# Reading mutations in a minibinder against a RES domain protein

## The starting design

The starting design was a minibinder of 94 residues that laid a four-stranded sheet against its target, a RES domain-containing protein from Bacteroidota.

Target sequence: MDVFRIVQQEIRTRDLSGTGAFKVGGRWNSRGVYMLYTSGNSSLALLENLVHFDRFSVPDKLFLMTLELSDKAPLLLIKDTDYPDHWLQTDQTANRRLGDGWMHANRHLGIRVRSAVNPTDYNYLLNPLFAGFAELVTIKKVTALDLDNRLKGA

Starting binder: MIDKKVLKQYIKLFKKLEKLLKKKDYDQKEAKKIIDEFIKLFNKSKDEDAFSITSNYKGKFSFILHVIFEDKEYVVMASDKDKKFTAKLSVFKN

In silico complex, binder last:
């Protein structure tokens, strides 16, 4: 299956380490935990980036990574009943505790969670420390994106 | 900031690994030896500009090392699963 990630620098299109999330943390990981955030479709990947842009700091270029996950990749699909209470709110302590646990357990290549930006779609949280990661995750292609001007501070 | 002596050792290992990985069917035993040298160097130096995690569970090994110096960022990834050892070196420029 294909998953999608957007980066703002062409050099980063080869980076599957999750080092960015390791350095600053995210919705599902604390600082010091490796996690590679990807989306189930390319429009969601774009939307996940757009919600962080301020109108005066829209990047000049975006690069869409299409990653192929092997059919053999073990994925954990999080049930709607298993989300922390208020997981969409700004306090992400419970989310990070769960995500850190998934990565430390290291039983799956990735975890499927609903997107906080669009809960009808899914993000895929990949574990770069999963043994065999390089065989299970392939960079299928990289596409330079020119954003529609209405997205650049309209 | 990374110690200059430690940095020289990392650069030597990066070059050694890069040379080995040029071949698609590289010697996995030699790759494992080089990764073991990275682990030893990291544990000995514990520099602020170097980050590493090793996971070892039921004979499954994985490793990430991240070293920053000057305008470059080096990422080494390795794993051992089902008697197949793989390694990758990525270099990023700021």
């Amino acid at each position: 299956m294909d998953v999608f990630r957007i980066v703002q620098q062409e050099i980063r299109t080869r980076d599957l380490s999750g080092t960015g999330a390791f350095k600053v943390g995210g919705r599902w990981n604390s600082r010091g935990v490796y996690m590679l955030y990807t989306s189930g479709n390319s429009s969601l990947a774009l939307l996940e980036n757009l919600v962080h842009f301020d109108r005066f700091s829209v990047p000049d270029k975006l690069f869409l990574m299409t990653l192929e996950l092997s059919d053999k990749a073990p994925l954990l699909l999080i049930k709607d009943t298993d989300y922390p209470d208020h997981w969409l709110q700004t306090d992400q302590t419970a989310n990070r505790r769960l995500g850190d646990g998934w990565m430390h357990a290291n039983r799956h290549l990735g975890i499927r969670v609903r997107s906080a930006v669009n809960p009808t779609d899914y993000n895929y949280l990949l574990n770069p420390l999963f043994a065999g990661f390089a065989e299970l995750v392939t960079i299928k292609k990289v596409t330079a994106l020119d954003l529609d001007n209405r997205l650049k501070g309209a | 900031m990374i110690d200059k002596k430690v940095l020289k050792q990392y650069i030597k290992l990066f070059k050694k690994l890069e040379k080995l990985l040029k071949k698609k069917d590289y010697d996995q035993k030699e790759a494992k030896k080089i990764i073991d040298e990275f682990i030893k160097l990291f544990n000995k130096s514990k520099d602020e500009d170097a980050f590493s995690i090793t996971s070892n569970y039921k004979g499954k090994f994985s490793f990430i090392l991240h070293v920053i110096f000057e305008d470059k960022e080096y990422v080494v990834m390795a794993s051992d699963k089902d008697k197949k050892f793989t390694a990758k070196l990525s270099v990023f420029k700021n």

All structures here were computed, and every gain or loss in binding is a prediction rather than a measurement.

On the binder's first strand, F51 lay against target F22, I53 met target Y34 and L129, and S55 hydrogen-bonded to target N106. On the second, S62 hydrogen-bonded to the backbone of target L129, and I64 rested on target Y34, P128 and L129. The third strand supplied E73, salt-bridged to target R12 and K23, and K81, which touched target A131. On the fourth, F92 covered target I11, R14 and D15.

Each design was made from the running best, initially this one, and compared with it. Mutations always refer to the binder.

## Design 1: F92L+K93E

F92L+K93E was predicted to bind worse. On the fourth strand, F92 had spread its ring over target I11, R14 and D15, while K93 only grazed I11. The variant could not be placed reliably on the target, so its contacts were unknown. A smaller side chain at 92 or the charge reversal at 93 could have been responsible. The starting design remained the running best.

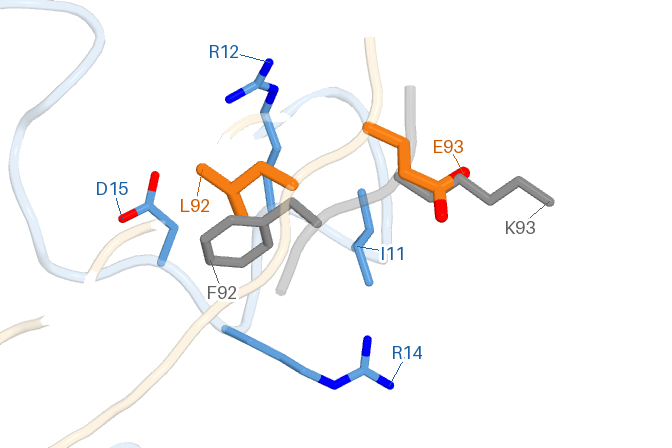
F92L+K93E near target I11, R12, R14 and D15, with old side chains in gray, new ones in orange and target residues in blue. These views use one predicted model apiece and draw its polar contacts as dashes; the discussion ignores those that don't recur across predictions.

## Design 2: I53V+K81Y

I53V+K81Y was predicted to strengthen binding greatly. Valine kept the isoleucine's contacts with target Y34 and L129. Where K81 had met only target A131, the tyrosine also reached G132, E135 and L136. Elsewhere, binder H66 gained contact with target F22 and Y34, including a hydrogen bond to Y34.

The broad tyrosine ring may have covered more surface, or the smaller valine may have let the sheet settle closer. Neither was tested alone, and both were carried forward.

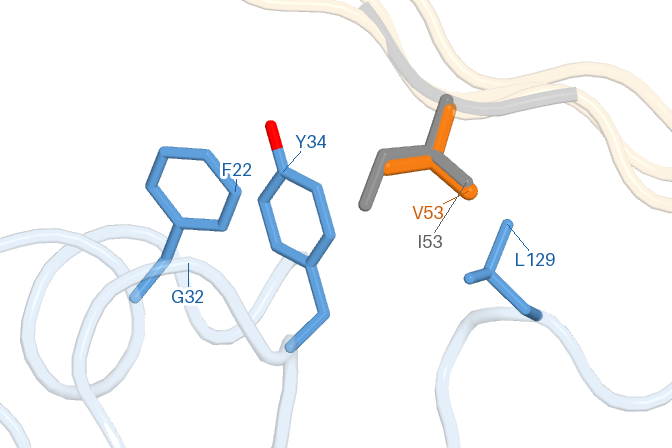
I53V with target F22, G32, Y34 and L129.

## Design 3: S62G

S62G underperformed in silico. The serine had touched target L129 and hydrogen-bonded to its backbone, whereas glycine, with no side chain, hardly reached it. Losing that bond was a plausible cost in this setting, and glycine also tends to make strands less stable. The running best kept its serine.

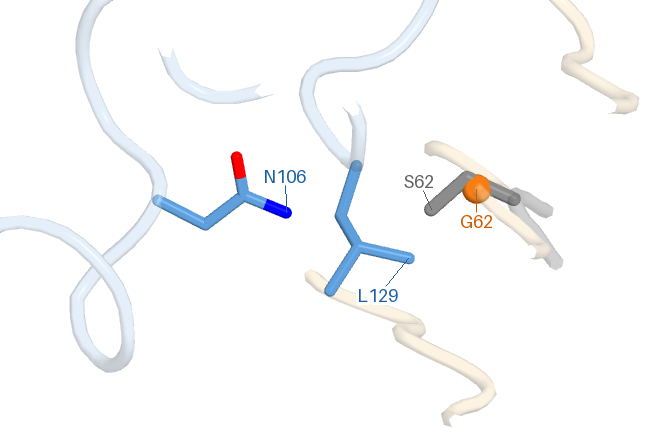
S62G beside target N106 and L129.

## Design 4: F51V

With F51V, the binder was predicted to bind worse. Valine still touched target F22, but binder H66 lost its contact with that residue, and a gained contact between binder K84 and target E135 did not compensate. A short, branched side chain probably covered the target's aromatic ring less well than another ring did. F51 stayed.

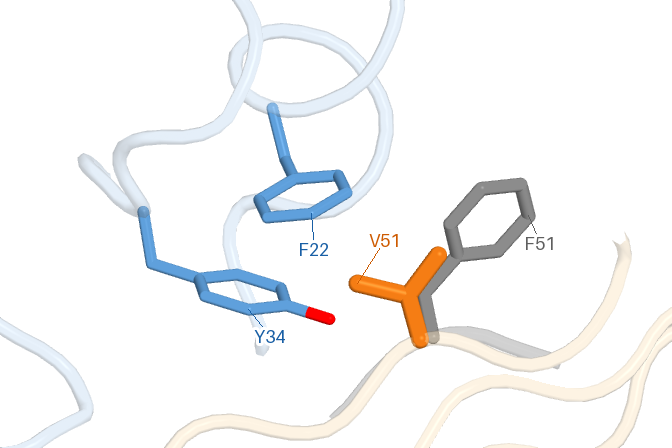
F51V next to target F22 and Y34.

## Design 5: F51L+D80E+F92Y+N94D

F51L+D80E+F92Y+N94D was predicted to weaken binding sharply. In the running best, F51 met target F22, D80 skimmed target A131 and G132, F92 lay over target I11, R12, R14 and D15, and the loop residue N94 hydrogen-bonded to target R12. No dependable model of the new complex emerged. Both phenylalanines had changed at once, alongside two other residues, so the loss could not be assigned. None of the mutations was kept.

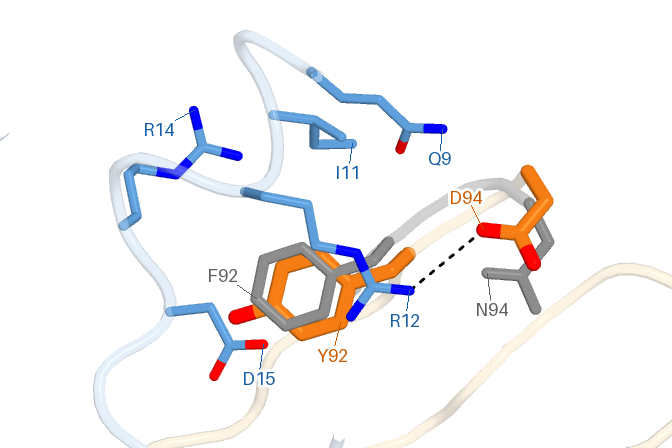
F92Y+N94D among target Q9, I11, R12, R14 and D15.

## Design 6: S90N

S90N outperformed the running best in silico by a wide margin. Serine and asparagine alike made only glancing contact with target R14 from the fourth strand. The one other difference brought binder E73 near target D15, a pairing of like charges that would ordinarily be unfavorable. The contacts therefore did not explain the gain. N90 joined V53 and Y81 in the running best.

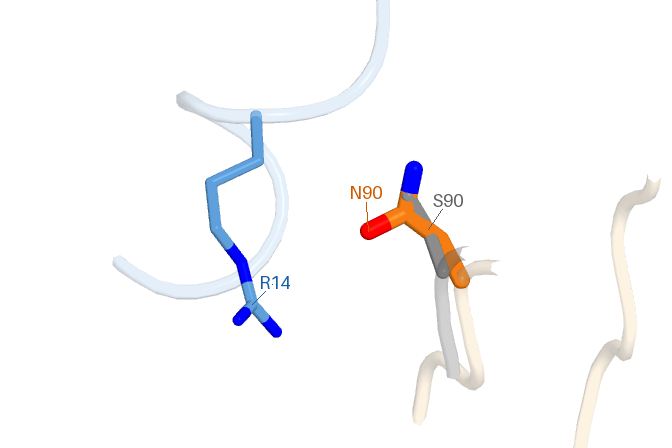
S90N beside target R14.

## Design 7: S55F+S62G

The pair S55F+S62G was predicted to bind far worse. Phenylalanine rested against target N106 but could not form the serine's hydrogen bond, and glycine gave up the bond to the backbone of target L129. Binder Y57 also lost contact with target R107, while binder E73 moved away from target D15. Removing both hydroxyl groups may have loosened this edge of the interface. The running best was unchanged.

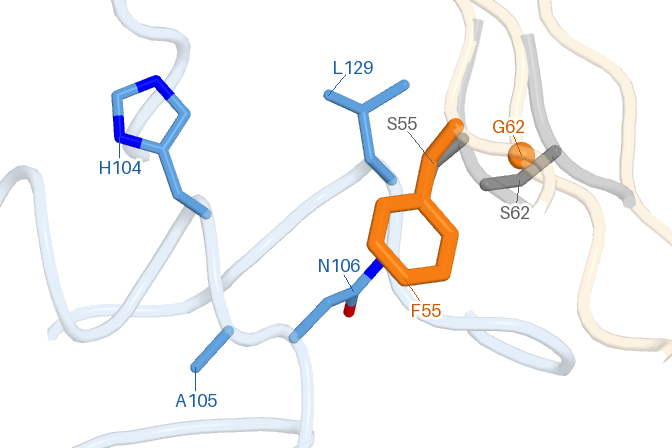
S55F+S62G with target H104, A105, N106 and L129.

## Design 8: F51M+S62L+N90D+F92R

F51M+S62L+N90D+F92R underperformed heavily in silico, and its position on the target was too uncertain to yield contacts. The mutations removed the ring facing target F22, the hydroxyl bonded to target L129 and the ring over target I11, R12 and D15. They also put an acid at 90, near target R14. Arginine at 92 might have been repelled by target R12 and R14, but this was only one of several possible causes. The variant was set aside.

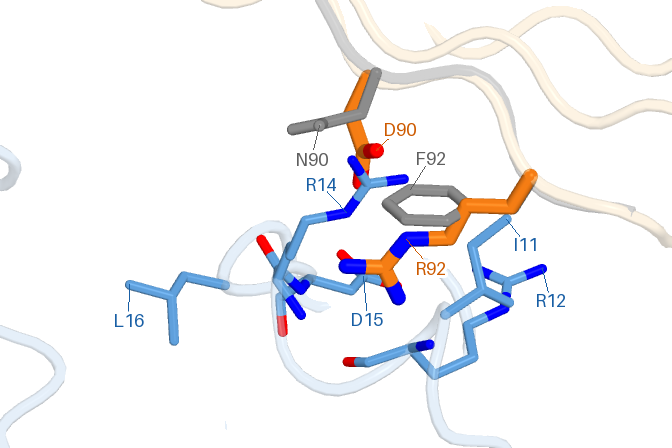
F92R+N90D laid onto the earlier design's pose, with target I11, R12, R14, D15 and L16.

## Design 9: S62G

S62G, now in a binder carrying N90, was predicted to weaken binding greatly. Again the hydrogen bond to target L129 disappeared, leaving only a faint contact. Binder T86 picked up target A134, and binder E73 drew away from target D15, but neither shift made up for the loss. The serine appeared useful in this background too, and it stayed.

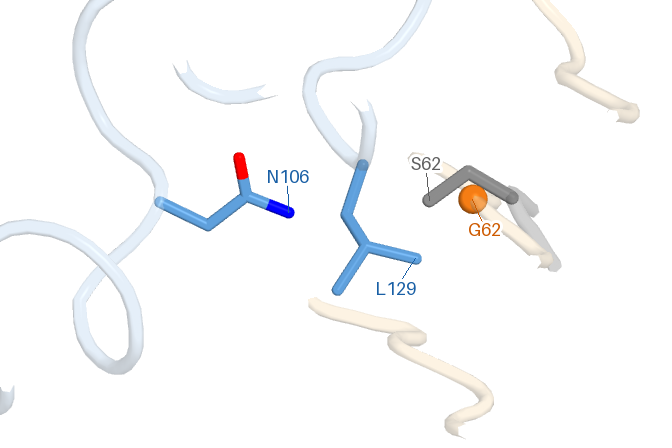
S62G near target N106 and L129.

## Design 10: S55F

On its own, S55F was predicted to bind worse. The ring again replaced a hydrogen bond to target N106 with simple contact. Binder Y57 lost target R107, binder K60 lost target A131, and binder E73 was no longer close to target D15. These changes suggested that the bulky ring displaced neighboring parts of this binder. The mutation was not carried forward.

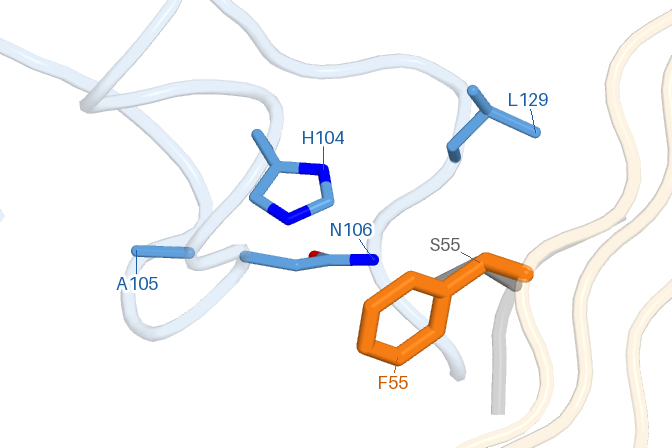
S55F facing target H104, A105, N106 and L129.

## Design 11: V53A+L65K+E73K+S79L

A large drop in binding was predicted for V53A+L65K+E73K+S79L, which had no trustworthy bound structure. Beforehand, V53 had met target Y34 and L129, while L65 and S79 only brushed target Y34 and G132, respectively. E73 had formed salt bridges with target R12 and K23 and a hydrogen bond with target T19. A lysine there would face positive charges, making it a reasonable suspect, though the other mutations could also have contributed. The running best stood.

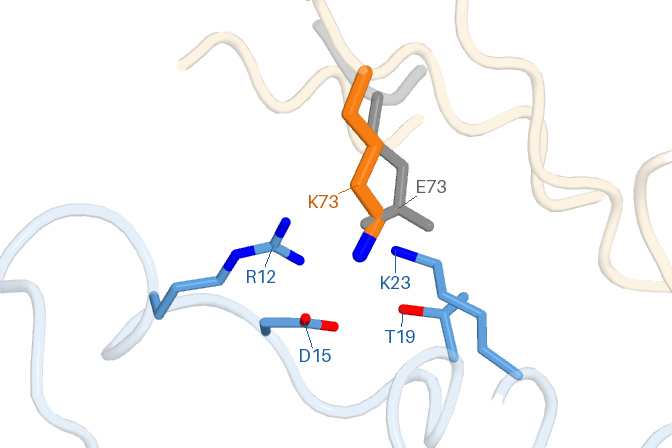
E73K laid onto the earlier design's pose, among target R12, D15, T19 and K23.

## Design 12: F92L

F92L alone was predicted to bind much worse. Phenylalanine had reached target I11, R12 and D15, but leucine retained only D15. Binder N90 gained a hydrogen bond to the backbone of target R14 and binder E73 moved away from target D15, without rescuing the design. Hydrophobic character was apparently not enough at 92: the site seemed to need a broad ring that could span the isoleucine and the arginine. F92 was retained.

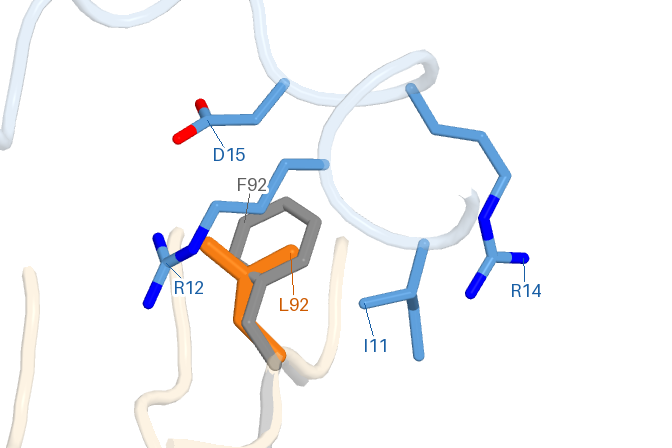
F92L with target I11, R12, R14 and D15.

## Design 13: S55D+I64M+V91I+F92L

S55D+I64M+V91I+F92L was predicted to weaken binding severely, and the model could not settle on how it bound. Previously, S55 had hydrogen-bonded to target N106, I64 had sat on target Y34, P128 and L129, and V91 had lightly touched target I11 and R14. F92L, which shrank the side chain over target I11, R12 and D15, had already caused a large loss alone in this background. Little could therefore be learned about its companions, and all were discarded.

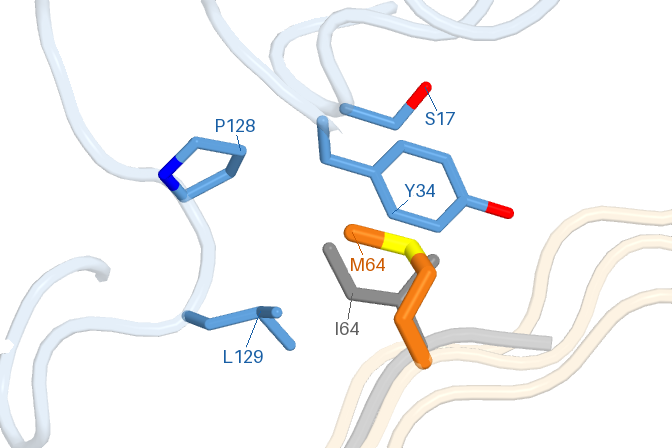
I64M against target S17, Y34, P128 and L129.

## Design 14: V53Q+S55F+S62G+Y81K

V53Q+S55F+S62G+Y81K outperformed the running best in silico. Glutamine kept the valine's contacts with target Y34 and L129. As before, F55 touched target N106 without a hydrogen bond, G62 scarcely reached target L129, and binder Y57 lost target R107. The restored K81 met target A131 and G132 but gave up the tyrosine's contact with E135. Binder S79 regained a hydrogen bond to the backbone of target G132.

Design 7 had carried S55F+S62G on the same parent and underperformed badly, so adding V53Q+Y81K reversed the outcome. Perhaps the longer glutamine used space freed by glycine, or lysine let the third strand sit better, but the contacts did not settle this. All four mutations entered the running best.

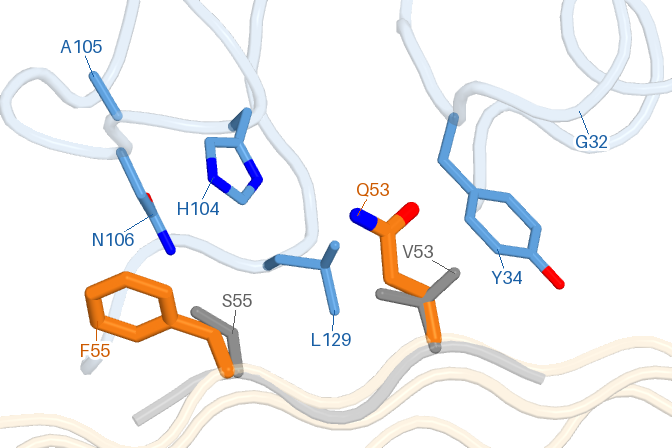
V53Q+S55F with target G32, Y34, H104, A105, N106 and L129.

## Design 15: Q53I+F55E+E73K+N90M

Q53I+F55E+E73K+N90M was predicted to bind far worse, with no credible placement on the target. It altered the residues facing target Y34 and L129, target N106 and target R14, and reversed the charge that had paired with target R12 and K23. This second loss involving E73K fitted a preference for an acid at 73, although the mutation was again not isolated. Nothing was carried forward.

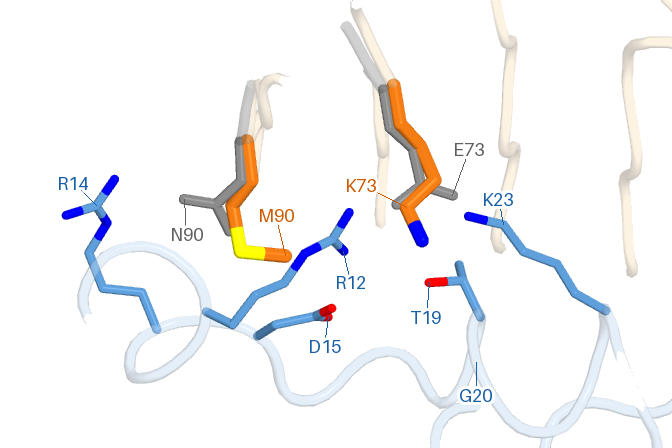
E73K+N90M laid onto the earlier design's pose, with target R12, R14, D15, T19, G20 and K23.

## Design 16: I64F+N90Y

I64F+N90Y underperformed by a large margin in silico, leaving its bound arrangement unresolved. I64 had nestled against target Y34, P128 and L129, while N90 lay at the fringe near target R14. A rigid ring may have crowded the central patch at 64, but the bulky tyrosine at 90 could not be excluded as the cause. The running best did not change.

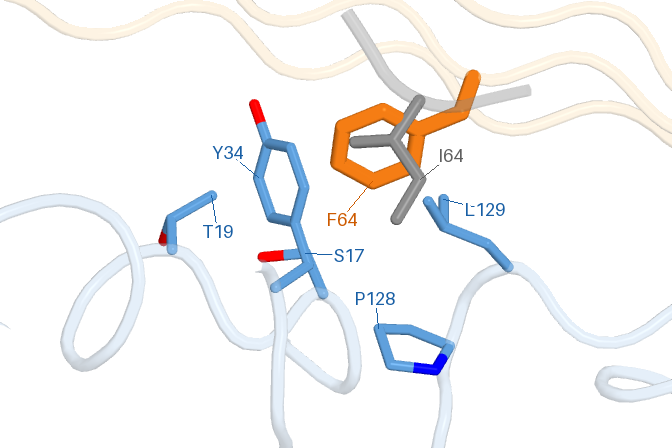
I64F beside target S17, T19, Y34, P128 and L129.

## The resulting binder

Design 14 was the best overall. It was predicted to bind far better than the start, and its interface was modelled with confidence.

Final binder: MIDKKVLKQYIKLFKKLEKLLKKKDYDQKEAKKIIDEFIKLFNKSKDEDAFSQTFNYKGKFGFILHVIFEDKEYVVMASDKDKKFTAKLNVFKN

Its net mutations were I53Q+S55F+S62G+S90N, since position 81 had returned to lysine.

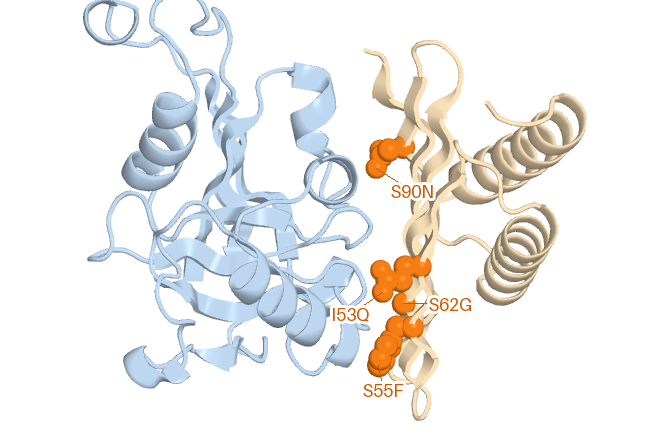
The final complex, with the target in pale blue, the binder in pale orange and side chains that differ from the start as orange spheres.

## What this target wants from a binder

The predictions favored phenylalanine at binder position 92, over target I11, R12 and D15, and at 51, against target F22. Smaller aliphatic replacements were unfavorable when tested alone. Asparagine was preferred to serine at 90, for reasons the contacts did not reveal.

In the middle of the modelled interface, binder I64 and M77 supplied hydrophobic contact around target P128, and binder H66 hydrogen-bonded to target Y34. Binder E73 paired with target R12 and K23, and binder K84 with target E135. The predictions argued for keeping an acid at 73 and isoleucine at 64, though only through designs with several mutations. M77, H66 and K84 were never varied.

Binder positions 53, 55, 62 and 81 were best read as a group. With V53 and Y81, the predictions favored hydrogen-bonding serines at 55 and 62, facing target N106 and L129. With Q53 and K81, the combination of F55 and G62 gave the strongest predicted binding. The changes to avoid were shrinking either ring at 51 or 92, removing those serines without the accompanying mutations and, more tentatively, placing a positive charge at 73.